User: How can a small protein grip a surface that mixes exposed backbone, nonpolar patches and charged side chains? My target is the PPPDE domain of the DeSI-like protein sdu1 from Schizosaccharomyces pombe.

Target: MKVYINVYDLMPDSPVNKLAWTLGLGIYHTGLVLEGKEYAFGAHEIPGSTGVFATMPRPPLEGCRWRCSIALPNCTLPKPDVDRILIRLSQEFTGLSYSLLERNCNHFTNAAAIELTGSPIPSFLNRISRIGLAFPTITNALL

Starting minibinder: QPSQVIAASDDAYVDFEPAKDKDGNPIWKPILIDHKTGKEIDKNDPNYKYTEKKGRIFGAKGKHQPAVFYSVKKG

Predicted complex (target, then binder):
Amino acid sequence: MKVYINVYDLMPDSPVNKLAWTLGLGIYHTGLVLEGKEYAFGAHEIPGSTGVFATMPRPPLEGCRWRCSIALPNCTLPKPDVDRILIRLSQEFTGLSYSLLERNCNHFTNAAAIELTGSPIPSFLNRISRIGLAFPTITNALL
Amino acid sequence: QPSQVIAASDDAYVDFEPAKDKDGNPIWKPILIDHKTGKEIDKNDPNYKYTEKKGRIFGAKGKHQPAVFYSVKKG
């Protein structure tokens, strides 16, 4: 079955953001598409509940902009094994565990991409969060 | 259509199948699947407790968005 990710830009359209995209320094969200369902991870306040959710691909949402789709290798697993992987990841990615730097949507799509296809997502998608973790005093002051 | 938060228990999980809303737009319709058999469970089956609850989820899409939270368990 075909697997791809949709990449969304969370910053306003601007000359600064255009440069950030060219350098791979933007703030991105990703969703993993499998069998016509887009899976993503978000935050909520309900204890014990997963943050993993499904939508139609490329939902028309205000405040973010689709940038591209990136193909991953095909998933060759039977549907029961795919479902088992997604359920297990959903138990790990609880809505209360969401963290902009340590456990964001891109960490979920990366984990799912590896388990379903054997390939990670492109590393630039989480570059800004990795820079934030490397300089915690400055990052904490800005957040 | 709001974001569909997935759900599972030891005995069953919520999956989604293609459907259309009243205006003909494509949506995901929730279905219940038995973990052991892979067969669909009737939502009205008295051996299962199934719920849907409206809520909000803050996603990497930069805003809180409407969501539906599901729960299913046997008993």

Expert: In general, it must cover nonpolar surface while giving partners to the polar groups it shields from water. All structures and outcomes here are computed predictions, so experiments might show something different. Each candidate makes swaps in the reference, the best binder so far, and replaces it only by ranking higher.

User: Is F58K harmful or helpful to the complex?

Expert: Helpful, by prediction, so it enters the reference. In binder strand 4, lysine keeps the backbone hydrogen bond to target A43 but loses phenylalanine's packing there, while binder K61 gains contact with target G63. The aromatic ring appears dispensable.

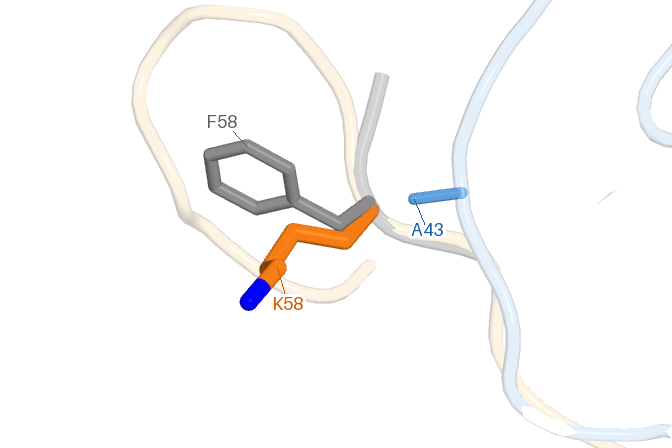
F58K beside target A43, with the old side chain gray, the new one orange and the target blue. In every panel, a dashed line is a polar contact in that particular model; the discussion ignores those that don't recur across predictions.

User: Could A8M weaken the interaction?

Expert: Yes, the predicted loss is large, and the reference stays. The loop alanine rests against target I87, whereas methionine cannot be placed reliably, leaving no contacts to explain the loss.

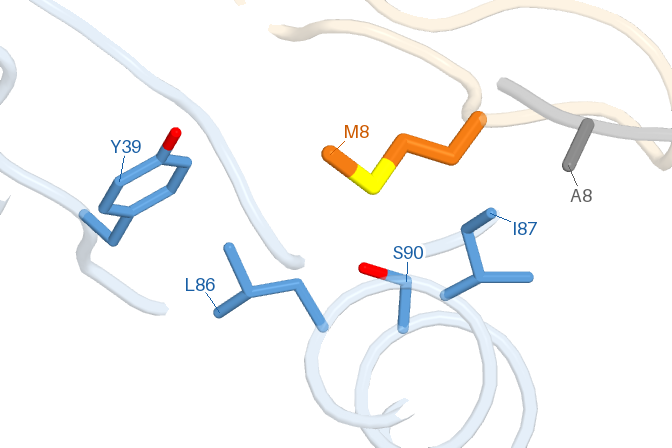
A8M near target Y39, L86, I87 and S90.

User: Which direction does affinity move with I57V?

Expert: Predicted affinity stays put, so I57 remains. In strand 4, the shorter valine still meets target H44 and F53 but loses G42 and G51. Binder K61 gains a hydrogen bond to target G63.

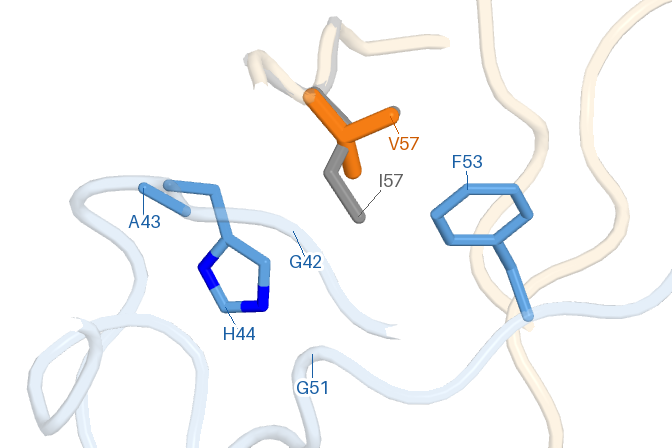
I57V with target G42, H44, G51 and F53.

User: Does I6L harm or help the complex?

Expert: It is predicted to help, and joins the reference. This loop position keeps its backbone hydrogen bond to target V52 and its packing against V52 and S90. Leucine, branching farther from the backbone, also reaches target Y39 and F53, suggesting a better fit to this nonpolar patch.

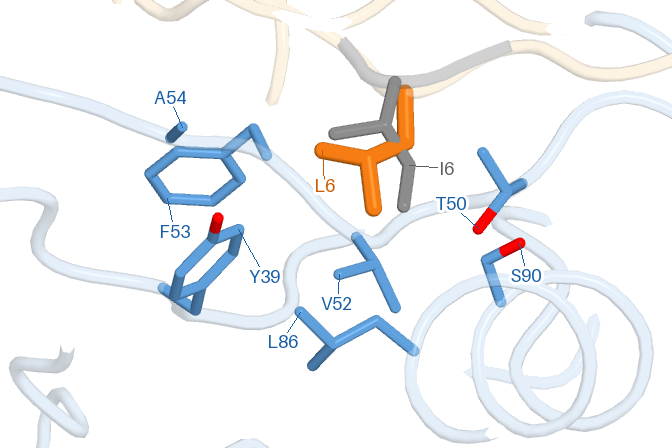
I6L among target Y39, V52, F53 and S90.

User: Could W28L weaken the interaction?

Expert: Unlikely; a slight strengthening is predicted, and it carries forward. In strand 3, leucine gives up tryptophan's contact with target G36 and hydrogen bond to the T55 backbone, but still touches K37, T55 and M56 and adds A54. Binder F16 trades packing against target K37 for a backbone hydrogen bond, perhaps because the smaller leucine lets it settle differently.

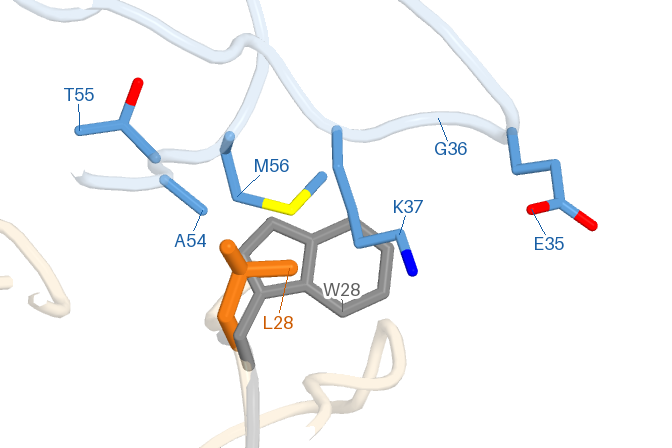
W28L with target G36, K37, A54, T55 and M56.

User: Where does affinity go with G75R?

Expert: Nowhere, by prediction, and the reference stands. Neither residue at the binder's tail makes lasting contact with the target.

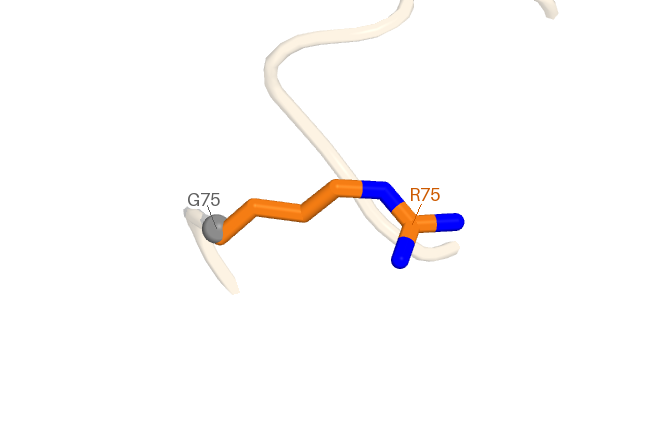
G75R, with no target residue close enough to draw.

User: Is Q4V+A60K+S71T harmful or helpful?

Expert: Slightly harmful, as modelled, so it is dropped. Binder V4 keeps strand 1's backbone bond to target A54 and adds packing there, while binder position 71 stays off the interface. The loop lysine retains a backbone bond to target Y98, lies against L10, L100, N104 and C105, and hydrogen-bonds to the Y28 backbone. Partly burying its charge may be costly, but no swap is isolated.

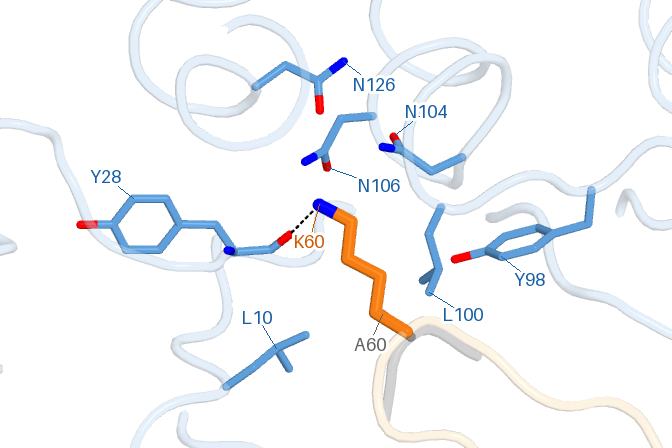
A60K near target L10, Y28, Y98, L100 and N104.

User: Could L6I+D15M+I27F weaken the interaction?

Expert: Unlikely; predicted binding is similar, and the reference holds. Binder I6 loses target F53, and binder position 27 still only grazes target M56. In strand 2, methionine replaces aspartate's salt bridges to target K37 and K79 with packing against Y39 and L86. Binder E17 takes over those bridges, so gains and losses may cancel.

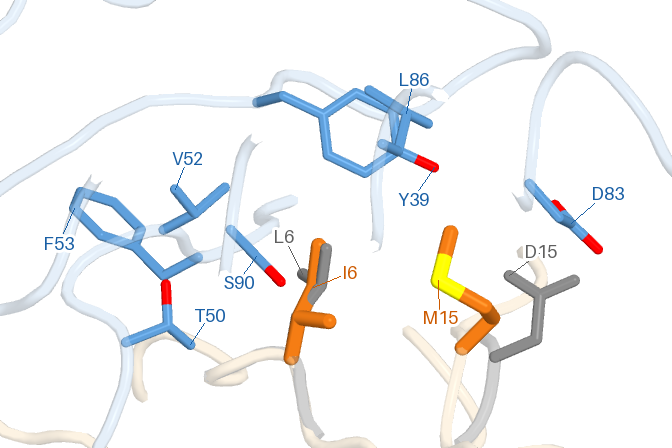
L6I+D15M with target Y39, V52, F53, D83 and L86.

User: Which way does affinity move with K61N?

Expert: It stays level in the prediction, so K61 remains. This loop lysine hydrogen-bonds to the target's L10 backbone and touches L10 and G63. Asparagine instead bonds to the target's E62 backbone and touches C64, apparently an even trade.

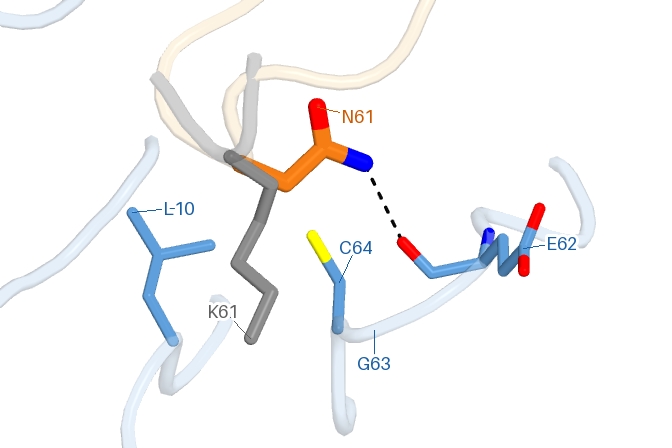
K61N beside target L10, E62, G63 and C64.

User: Is I27W harmful or helpful?

Expert: Neither; it is computed as roughly neutral and is not kept. Like isoleucine, tryptophan at this strand 3 position merely brushes target M56, so its extra surface seems largely unused.

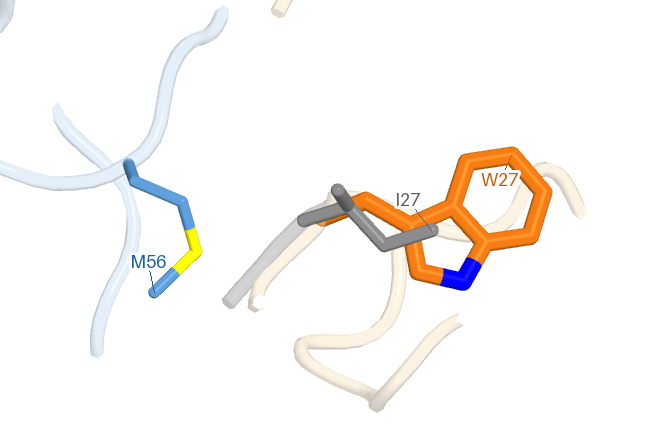
I27W near target M56.

User: Could Q4L+A8M+R56S weaken the interaction?

Expert: Unlikely; binding is expected to stay similar, and the reference is unchanged. Binder L4 preserves the backbone bond to target A54, and binder position 56 still skims target A43 and H44. Binder M8 now settles against target I87, so methionine can fit. The contacts do not explain why it fares so much worse alone in an earlier reference.

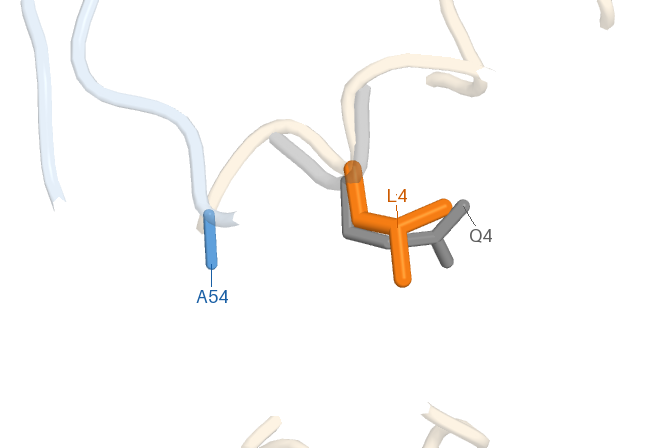
Q4L beside target A54.

User: Which direction does affinity take with Y13K?

Expert: Neither, by prediction, so Y13 stays. In strand 2, tyrosine hydrogen-bonds to target D83 and lies against D83 and I87. Lysine forms a salt bridge with D83 but approaches the target's positive K79, which loses its bridge to binder D15. These effects plausibly offset each other.

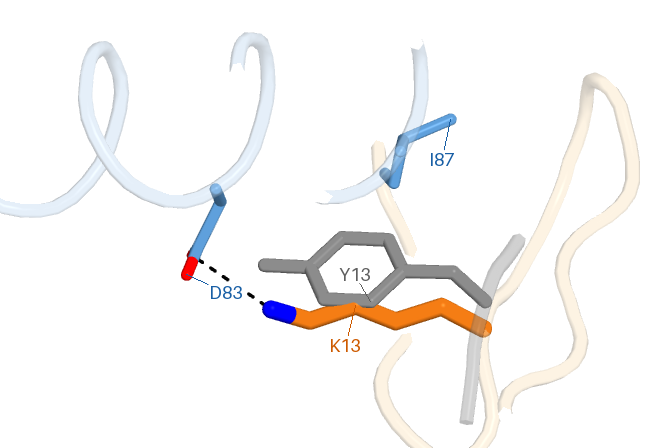
Y13K with target D83 and I87.

User: Does S3H+A8G+K58M harm or help?

Expert: Neither; the modelled effect is about neutral, and none is kept. Binder H3 adds target T55 to the existing F53 contact, binder G8 loses target I87, and binder M58 restores packing against target A43 while keeping the backbone bond. Their separate effects are unresolved.

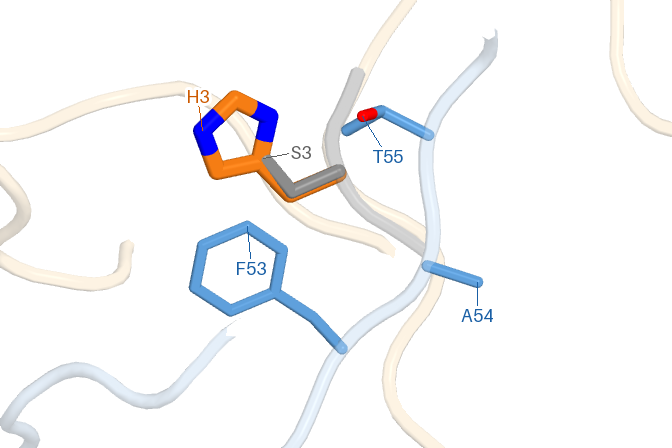
S3H near target F53, A54 and T55.

User: Could V5F weaken the interaction?

Expert: Unlikely; little change is predicted, and V5 stays. In strand 1, valine touches target T50, while phenylalanine also covers H44, G51, V52 and F53. However, binder I57 loses target G42, G51 and F53, suggesting that the two side chains compete for surface.

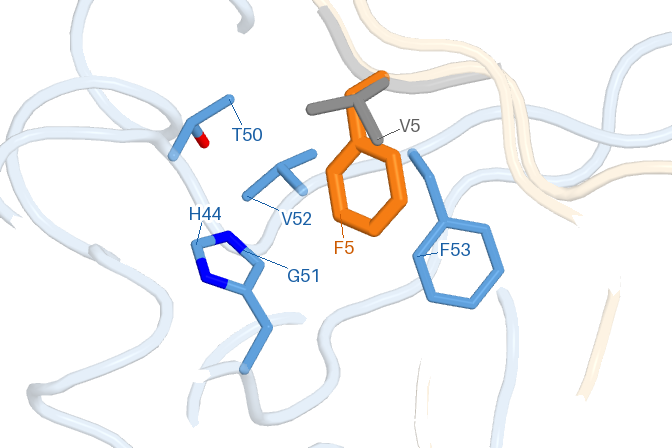
V5F with target H44, T50, G51, V52 and F53.

User: Which way does affinity move with S3F+H35K+K61S?

Expert: Slightly upward, by prediction, making this candidate the reference. In strand 1, phenylalanine extends serine's contact with target F53 to T55 and L61. Binder S61 hydrogen-bonds to the target backbone at E62 instead of L10, and binder position 35 still hardly reaches target I87. Binder Q65 also gains target P60 and L61. Added nonpolar coverage may help, but the credit belongs to the set.

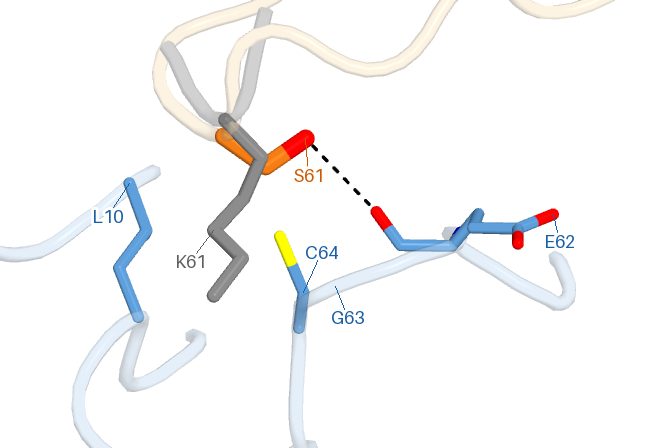
K61S beside target L10, E62, G63 and C64.

User: Is V5F harmful or helpful in this new reference?

Expert: Neither; it is again predicted to be neutral and is left out. The ring spreads beyond target T50 as before, while binder I57 loses target G42 and F53, and binder K58 loses its backbone bond to target A43.

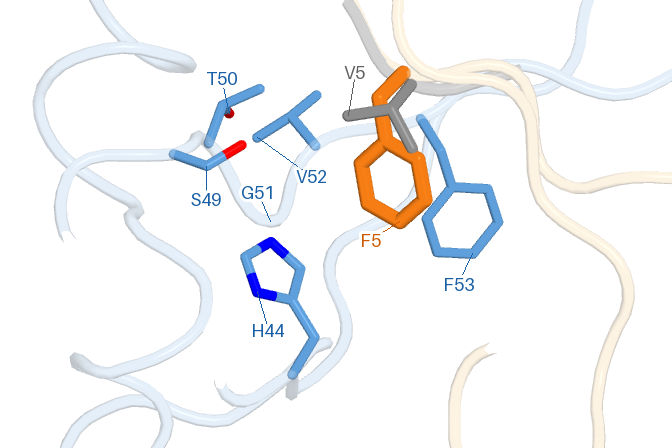
V5F among target H44, S49, T50, V52 and F53.

User: Could F69Q weaken the interaction?

Expert: Unlikely; computed binding is similar, and F69 stays. In strand 5, glutamine keeps contact with target I46, loses H44 and hydrogen-bonds to S49. The polar contact may compensate for lost packing.

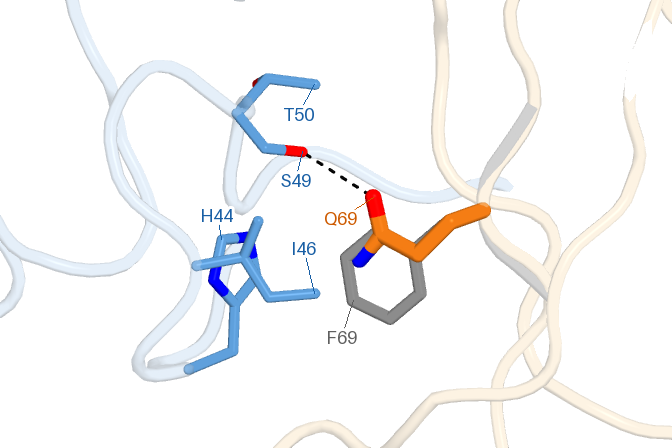
F69Q near target H44, I46 and S49.

User: Where does affinity go with Q65R?

Expert: It holds steady in the prediction, so Q65 remains. In strand 5, glutamine hydrogen-bonds to the target backbone at P60 and E62 and touches L61 and E62. Arginine keeps only the P60 bond, suggesting that the rest adds little.

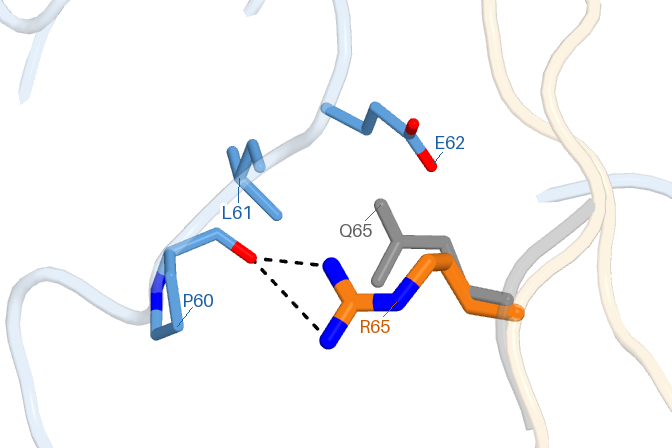
Q65R with target P60, L61 and E62.

User: Is F3V harmful or helpful?

Expert: Neither, as modelled, and the reference stands. Valine still covers target F53 and T55 but misses L61, so a ring seems unnecessary here.

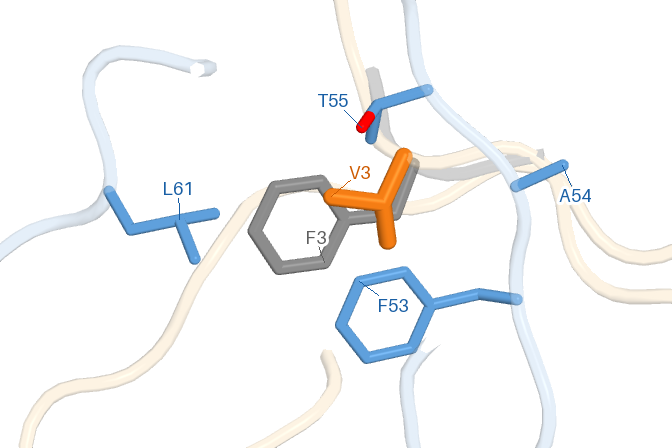
F3V beside target F53, T55 and L61.

User: Which design is best overall?

Expert: The one carrying S3F+I6L+W28L+H35K+F58K+K61S. Its predicted binding ranks far above the start, and its interface is modelled with confidence.

Sequence: QPFQVLAASDDAYVDFEPAKDKDGNPILKPILIDKKTGKEIDKNDPNYKYTEKKGRIKGASGKHQPAVFYSVKKG

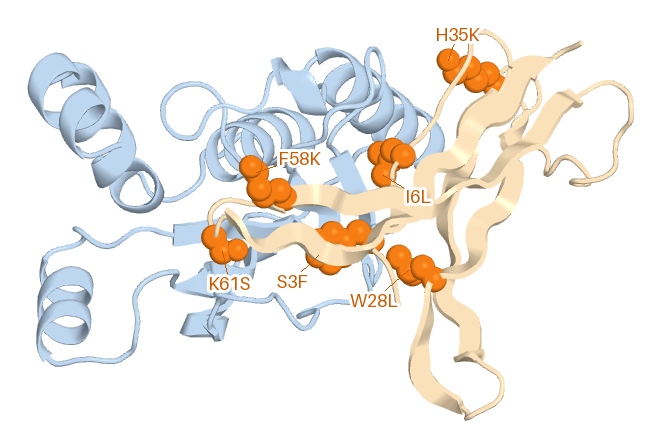
The whole final complex, with the target pale blue, the binder pale orange and side chains that differ from the start as orange spheres.

User: What does this target want from a binder?

Expert: The predictions favor backbone hydrogen bonds surrounded by fitted nonpolar side chains. Binder positions 4, 6, 16, 58 and 60 bond through their backbones to target A54, V52, K37, A43 and Y98, respectively. Single swaps support leucine at binder position 6, against target Y39, V52 and F53, lysine over phenylalanine at binder position 58, and, slightly, leucine over tryptophan at 28.

Nonpolar side chains at binder positions 3 and 57 also cover target F53, with valine serving about as well at either. Binder Y13 and D15 provide polar partners for target D83, K37 and K79, and binder positions 61 and 65 donate hydrogen bonds to target backbone, though all four tolerate alternatives.

The predictions counsel caution with methionine at binder position 8, whose effect depends on context, and more tentatively with lysine at 60. They give no reward for bulk that scarcely reaches the target, as at binder positions 27 and 75, or that takes over a neighbor's contacts, as at 5.